The target was a major allergen from Styela, possibly just one domain of the protein. Its binding site combined a helical stretch with neighbouring strands and loops, and the binder was a nanobody of 120 residues.

Target sequence: MAFAGTYVLTGRVNYEKFAEASGATPEQIAKGKDVKPKTEITVNGDTYTVKRIFPNQTTTNTFTLGVPTELTLVEGKKAKATVTLEGGKLITQNENSKSVTELSGSELKETITFKGETMSRTSTRA

Starting nanobody: QVQLQESGGGSVQAGGSLRLSCVASGSIFSIGRVDWYRQAPGKQRELVAGIYFSGSTYYGDFVKGRFTISRDNAKNTVYLQMDSLKPEDTAVYYCAAFRYDESPGIVSYWGHGTQVTVSS

Numbering is sequential along each chain, with no antibody scheme applied. All structures and outcomes here were computed from predicted models, and nothing was measured in an assay. Every replacement was in the nanobody, and each round was compared with the parent sequence, meaning the best design up to that point.

Round 1 tried S103D in CDR3, where the serine only grazed target R52, T59, N61 and T72. With S103D, the nanobody was predicted to bind more loosely, so the parent sequence stayed. The aspartate formed a salt bridge with target R52, while binder D101 lost its hydrogen bond to the target V74 backbone. The contacts did not clearly explain why an attractive charge pair failed to help.

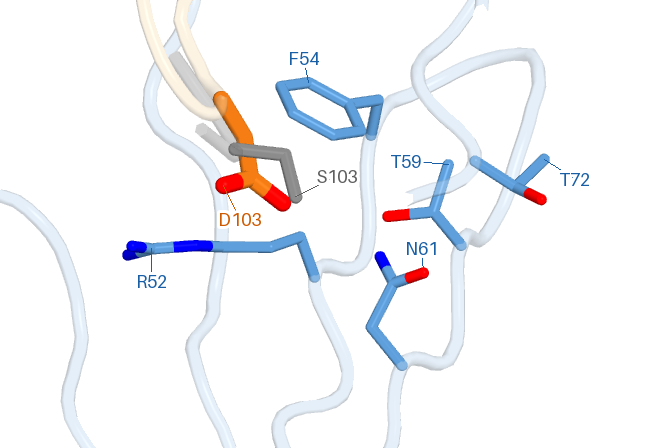
S103D near target R52, T59 and N61, with the old side chain in gray, the new one in orange and target residues in blue. Here and below, any dashes link polar atoms that lie close in one sampled model; the text follows the consensus of the predictions, so the two can differ.

Round 2 combined D101L, S103D and P104T in CDR3. D101 had rested on target L73 and V74 and hydrogen-bonded to the V74 backbone, S103 had made only glancing contacts, and P104 had lain against target L73. Following these replacements, the modelled complex was more stable, and all three entered the parent sequence. L101 packed on target L73, V74 and K77. D103 paired with target R52 and hydrogen-bonded to T59 and N61, while T104 added hydrogen bonds to target N94. Leucine probably suited the greasy patch, and removing proline freed a backbone NH. Since S103D alone had hurt, its neighbours evidently mattered.

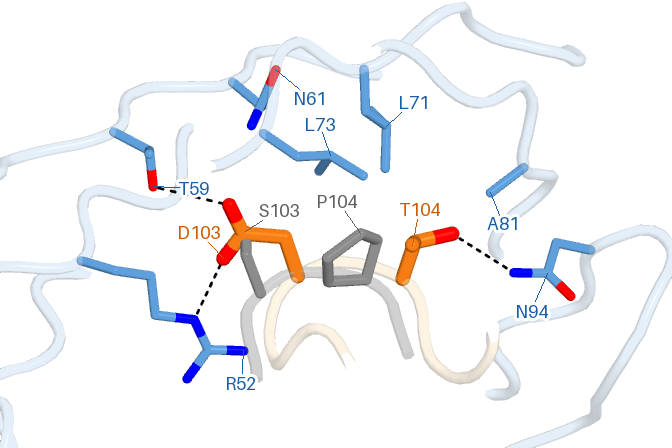
S103D and P104T beside target R52, T59, N61, L73 and N94.

Round 3 made D35A, at a CDR1 aspartate that formed a salt bridge with target K115. Under D35A, predicted binding was far worse, and the variant was dropped. Alanine made no steady contact, the pose shifted, and binder R33 and F98 came off target K115 and F114, respectively. The aspartate may have helped organize this whole edge of the interface.

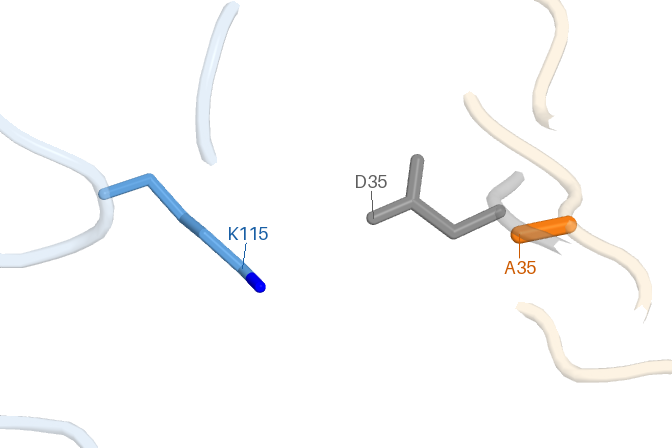
D35A and target K115.

Round 4 brought Y52G in CDR2 together with R99L and S108T in CDR3. Y52 had leaned on target E20, and R99 had a salt bridge to target E75 and a backbone hydrogen bond to S22. S108 had hydrogen-bonded to target K77, E95 and N96. Given these replacements, predicted binding dropped sharply, so none was kept. In a shifted pose, G52 had no steady partner, L99 hardly reached the target, and T108 retained only the N96 bond. Any of these losses could have contributed.

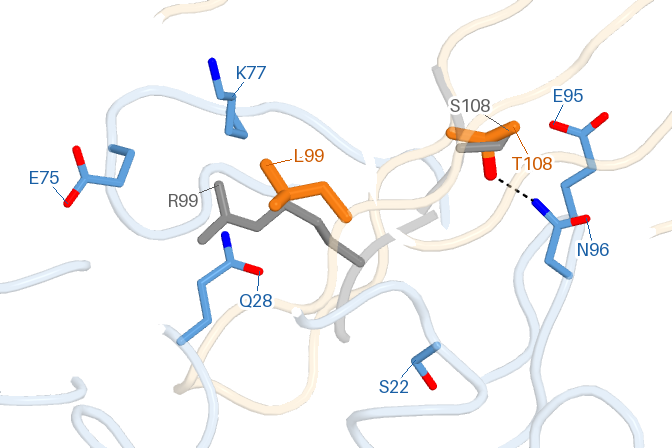
S108T and R99L with target S22, E75, K77, E95 and N96.

Round 5 tested S108Y, at the same serine bonded to target K77, E95 and N96. With S108Y, the nanobody was predicted to bind much more loosely, and the serine stayed. Tyrosine packed on target N96 and F114 but gave up the hydrogen bonds, and binder T104 and I106 each lost one to target N94. The ring probably displaced the loop from this polar patch.

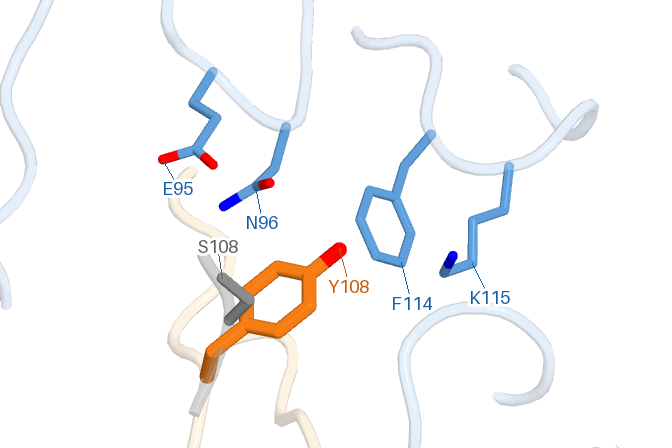
S108Y among target E95, N96, F114 and K115.

Round 6 introduced Y100L, T104S and I106V in CDR3. Y100 had packed on target F18, I112 and M119, and T104 had touched target L73 and bonded to N94. I106 had sat against target F18, N96, S97 and F114. Following these replacements, the modelled complex was about equally stable, so the parent sequence stood. L100 still met target F18, S104 kept a backbone bond to N94, and V106 still reached F18 and F114, which probably made the smaller side chains tolerable. Notably, binder D35 lost its salt bridge to target K115 with no clear net cost.

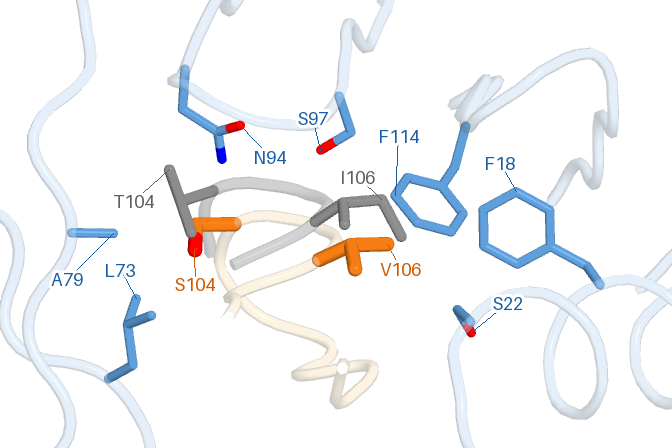
I106V and T104S with target F18, L73, N94 and F114.

Round 7 made T104I, again at the threonine touching target L73 and N94. Under T104I, predicted binding was essentially unaffected, and threonine was retained. Isoleucine extended the packing to target L71, A79 and A81 but could not make the side-chain hydrogen bond to N94. The extra burial may simply have offset that and small losses nearby.

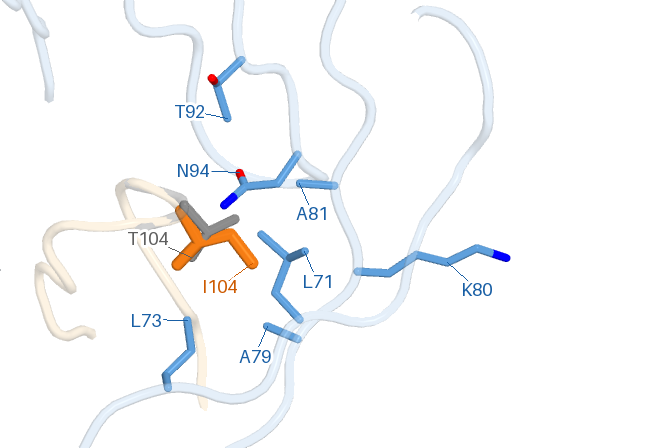
T104I beside target L71, L73, A79, A81 and N94.

Round 8 tried Y52D, at the CDR2 tyrosine resting on target E20. Given Y52D, predicted binding dropped, and the replacement was discarded. The aspartate put a negative charge close to that glutamate and no longer packed on it, so repulsion and lost surface were both likely causes.

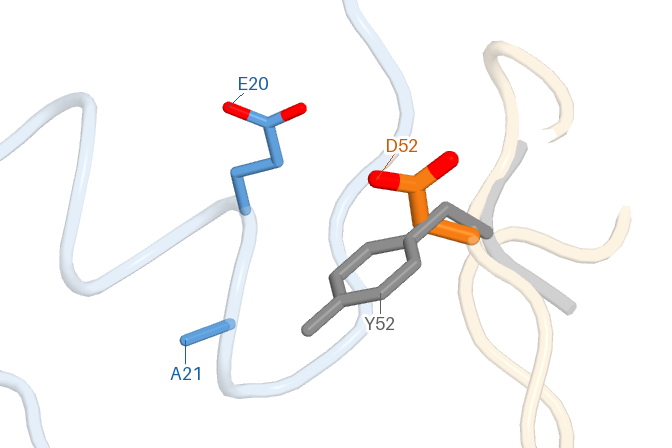
D52 replacing Y52 near target E20 and A21.

Round 9 returned to the aspartate paired with target K115, using D35S. With D35S, the nanobody was predicted to bind far more loosely, leaving the parent sequence unchanged. The model could not place the variant reliably, so there were no new contacts to read. Serine, like alanine, lacks the charge, but given round 6, aspartate may also have supported the nanobody's own conformation.

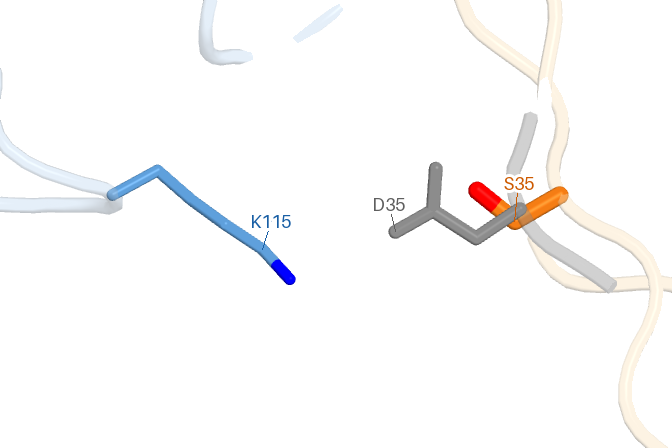
D35S and target K115.

Round 10 combined S30Y in CDR1 with Y52M and F53E in CDR2. The S30 backbone had hydrogen-bonded to target Q28, Y52 had covered target E20, and F53 had packed on target T25 and P26. Following these replacements, the modelled complex was much less stable, and all were dropped. No dependable pose emerged. Glutamate would be a poor substitute for a ring against proline, though its effect could not be separated from the others.

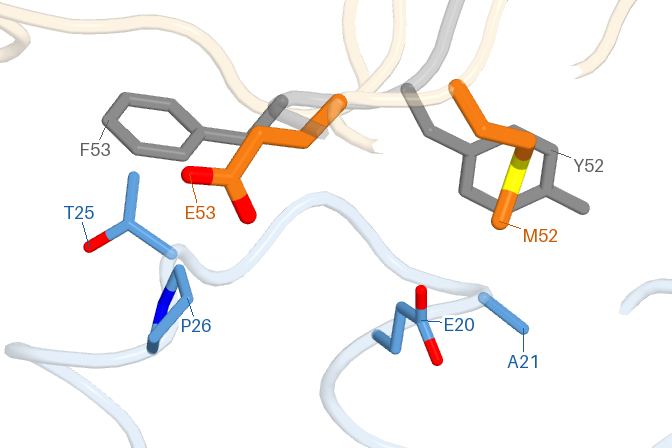
F53E and Y52M with target E20, A21, T25 and P26.

Round 11 made F29L and D35L in CDR1 and R99P in CDR3. F29 had only brushed target Q28 and E75, D35 had paired with target K115, and R99 had bonded to target S22 and E75. Under these replacements, predicted binding was far worse, so the parent sequence stayed. The binder's position was again uncertain. Losing D35 had already been costly, and proline could also have distorted CDR3.

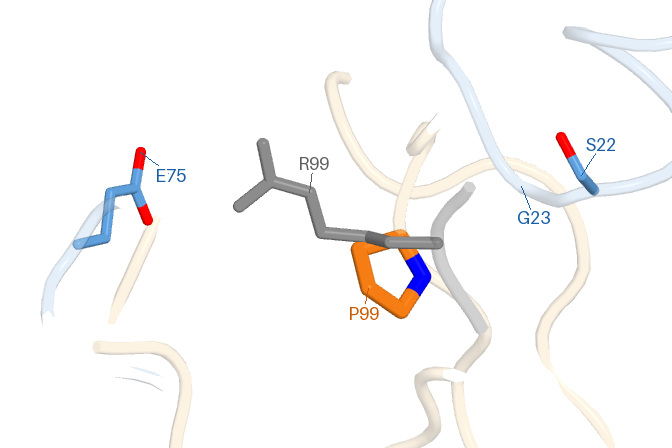
R99P near target S22, G23 and E75, with the variant laid onto the earlier design's pose.

Round 12 tested R99Q, at the arginine with a salt bridge to target E75 and a backbone bond to S22. Given R99Q, predicted binding rose, and this became the parent sequence. Glutamine hydrogen-bonded to target E75, and the pose shifted so that binder Y100 packed on target Y15 and A19 and took over the backbone bond to S22. A shorter polar side chain probably let the loop settle against the helix while still reaching E75. Binder D35 remained but lost its salt bridge, again suggesting that its value went beyond that pair.

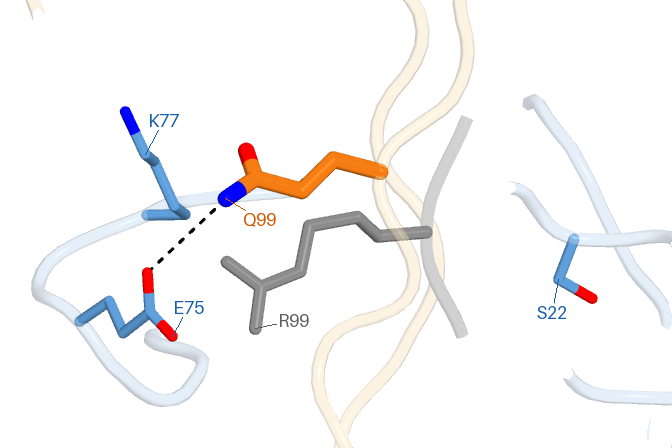
R99Q with target S22, E75 and K77.

Round 13 tried G32H in CDR1 with Y100R and V107S in CDR3. G32 had skimmed target G23, A24 and T25, and V107 had lightly touched target L73, K77, K78 and N96. Y100 had nestled among target Y15, F18, A19, S22 and A24. With these replacements, the nanobody was predicted to bind much more loosely, and none was kept. The model settled on no trustworthy arrangement. A charge in the largely nonpolar Y100 site, or crowding at position 32, could have been responsible.

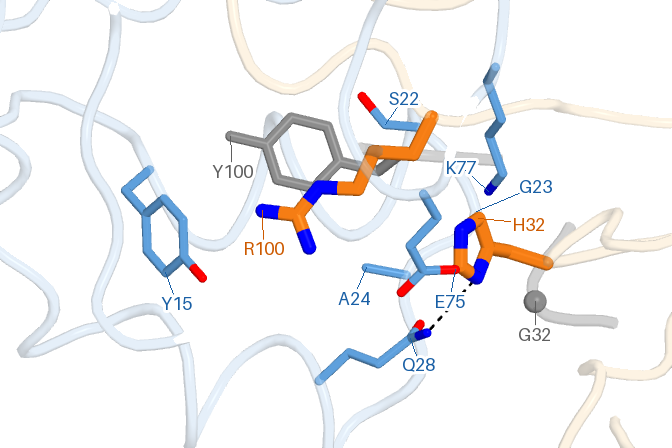
Y100R and G32H near target Y15, S22, G23 and A24.

Round 14 combined Y100L, L101I and S108N. Y100 had occupied that same helical site, L101 had spanned target L73, V74, E75 and K77, and S108 had bonded to target N96. Following these replacements, the modelled complex was less stable, so the parent sequence stood. L100 no longer reached target Y15 or A24, and I101 lost V74 and E75, although N108 bonded to both E95 and N96. Thinner packing was a plausible cause. Y100L had been tolerated in round 6, but with different companions and before the pose shifted.

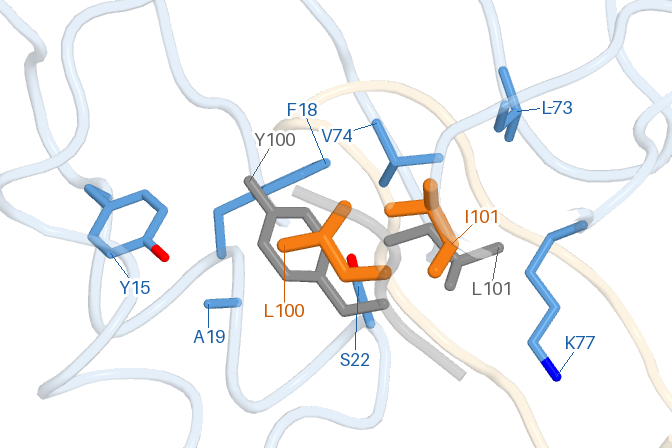
Y100L and L101I with target Y15, F18, A19, L73, V74 and K77.

Round 15 made Y52L and F53Y in CDR2 and F98Y in CDR3. Y52 had packed on target E20, F53 on target T25 and P26, and F98 on target F114 and K115. Under these replacements, predicted binding was better, and all three joined the parent sequence. Each kept its partners, while binder S54 gained hydrogen bonds to target E20. The smaller leucine may have let CDR2 move closer, but no single replacement could be credited.

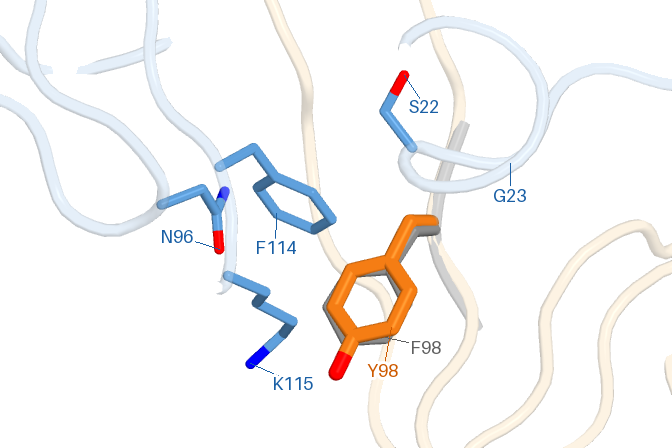
F98Y beside target S22, F114 and K115.

Round 16 introduced G32L in CDR1 with G105A and I106L in CDR3. G32 had grazed target G23, and G105 had grazed target L73. I106 had packed on target F18, S22 and F114, with a backbone bond to N96. Given these replacements, predicted binding fell steeply, and they were discarded. L32 and A105 found no steady partners, L106 lost F18 and the backbone bond, and binder Y100 left target Y15. The loops may have needed the glycines' flexibility or isoleucine's branching.

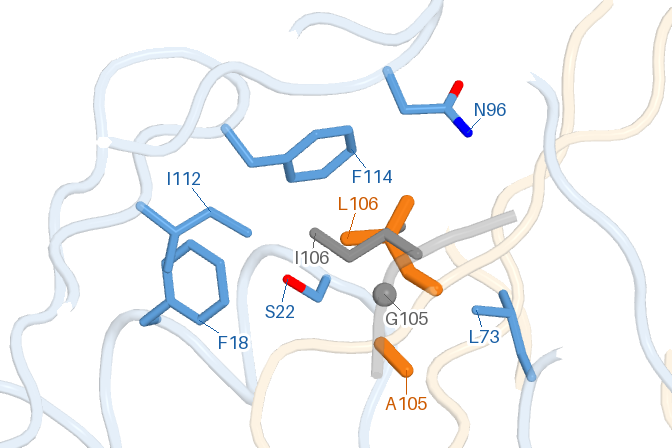
I106L and G105A with target F18, S22, L73, N96 and F114.

Round 17 tried I31V, Y53D and D103T, one in each CDR. I31 had just reached target T25, and Y53 had covered target T25 and P26. D103 by then formed salt bridges with target R12 and R121 and packed on F54. With these replacements, the nanobody was predicted to bind far more loosely, so the parent sequence stayed. V31 lost steady contact, D53 kept only P26, and T103 kept only F54. Binder Y100 also lost much of its packing. Giving up both the arginine pairing and the ring probably loosened the interface broadly.

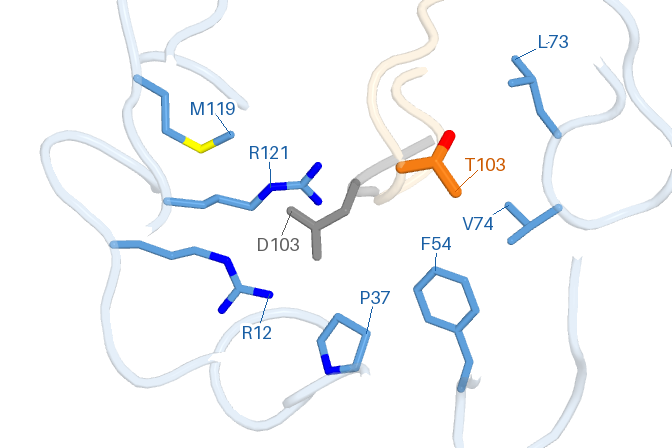
D103T near target R12, F54 and R121.

Round 18 made Y98V, D103W and T104W in CDR3. Y98 had packed on target F114 and K115, and D103 had paired with target R12 and R121. T104 had touched target F54 and L73 and bonded to the V74 backbone. Following these replacements, the modelled complex was much less stable, and none was kept. V98 lost target K115, W103 packed on target R52 without any salt bridge, and W104 made only a backbone bond to target N94. Adjacent tryptophans were probably too bulky for the loop's previous position.

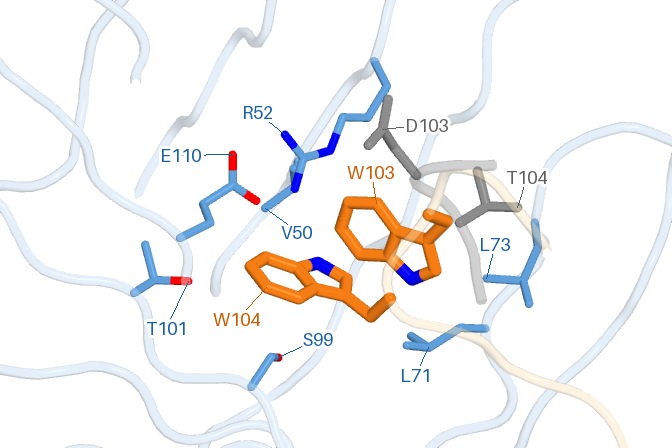
T104W and D103W near target R52, L71 and L73, with the old binder laid onto the new pose.

The best design overall came from round 15 and carried Y52L, F53Y, F98Y, R99Q, D101L, S103D and P104T. It was predicted to bind far better than the starting nanobody, with a confidently modelled interface.

Final nanobody: QVQLQESGGGSVQAGGSLRLSCVASGSIFSIGRVDWYRQAPGKQRELVAGILYSGSTYYGDFVKGRFTISRDNAKNTVYLQMDSLKPEDTAVYYCAAYQYLEDTGIVSYWGHGTQVTVSS

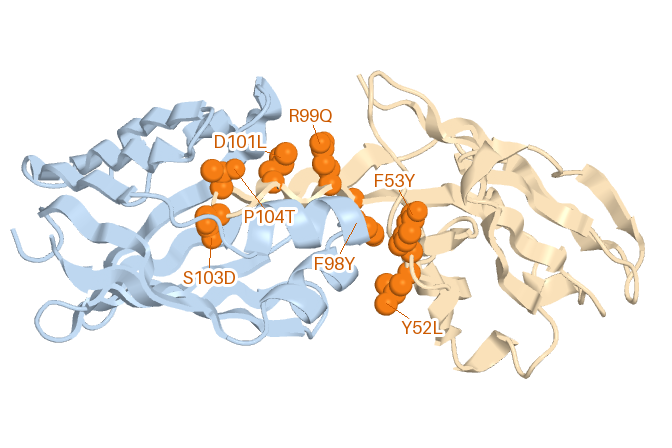
The whole final complex, with the target in pale blue, the binder in pale orange and side chains that differ from the start as orange spheres.

For this target, the predictions favored an interface carried mainly by CDR3. Binder Y100 covered the helical patch around target Y15 and F18, L101 covered target L73 and V74, and I106 lay between target F18 and F114. An aromatic at 98 met target F114 and K115, and glutamine at 99 reached target E75. Aspartate at 103 paired with target R12 and R121, though it had helped only in company. Position 104 accepted threonine, serine or isoleucine in the earlier pose. In CDR2, the models favored an uncharged, hydrophobic residue at 52 against target E20 and a ring at 53 over target T25 and P26.

The predictions also favored keeping binder D35, even without its salt bridge, and argued against an acid at 52 or a bulky ring at 108. With less certainty, because they appeared only in combinations, they disfavored acids at 53, arginine at 100, tryptophans at 103 and 104, and replacing the glycines at 32 and 105.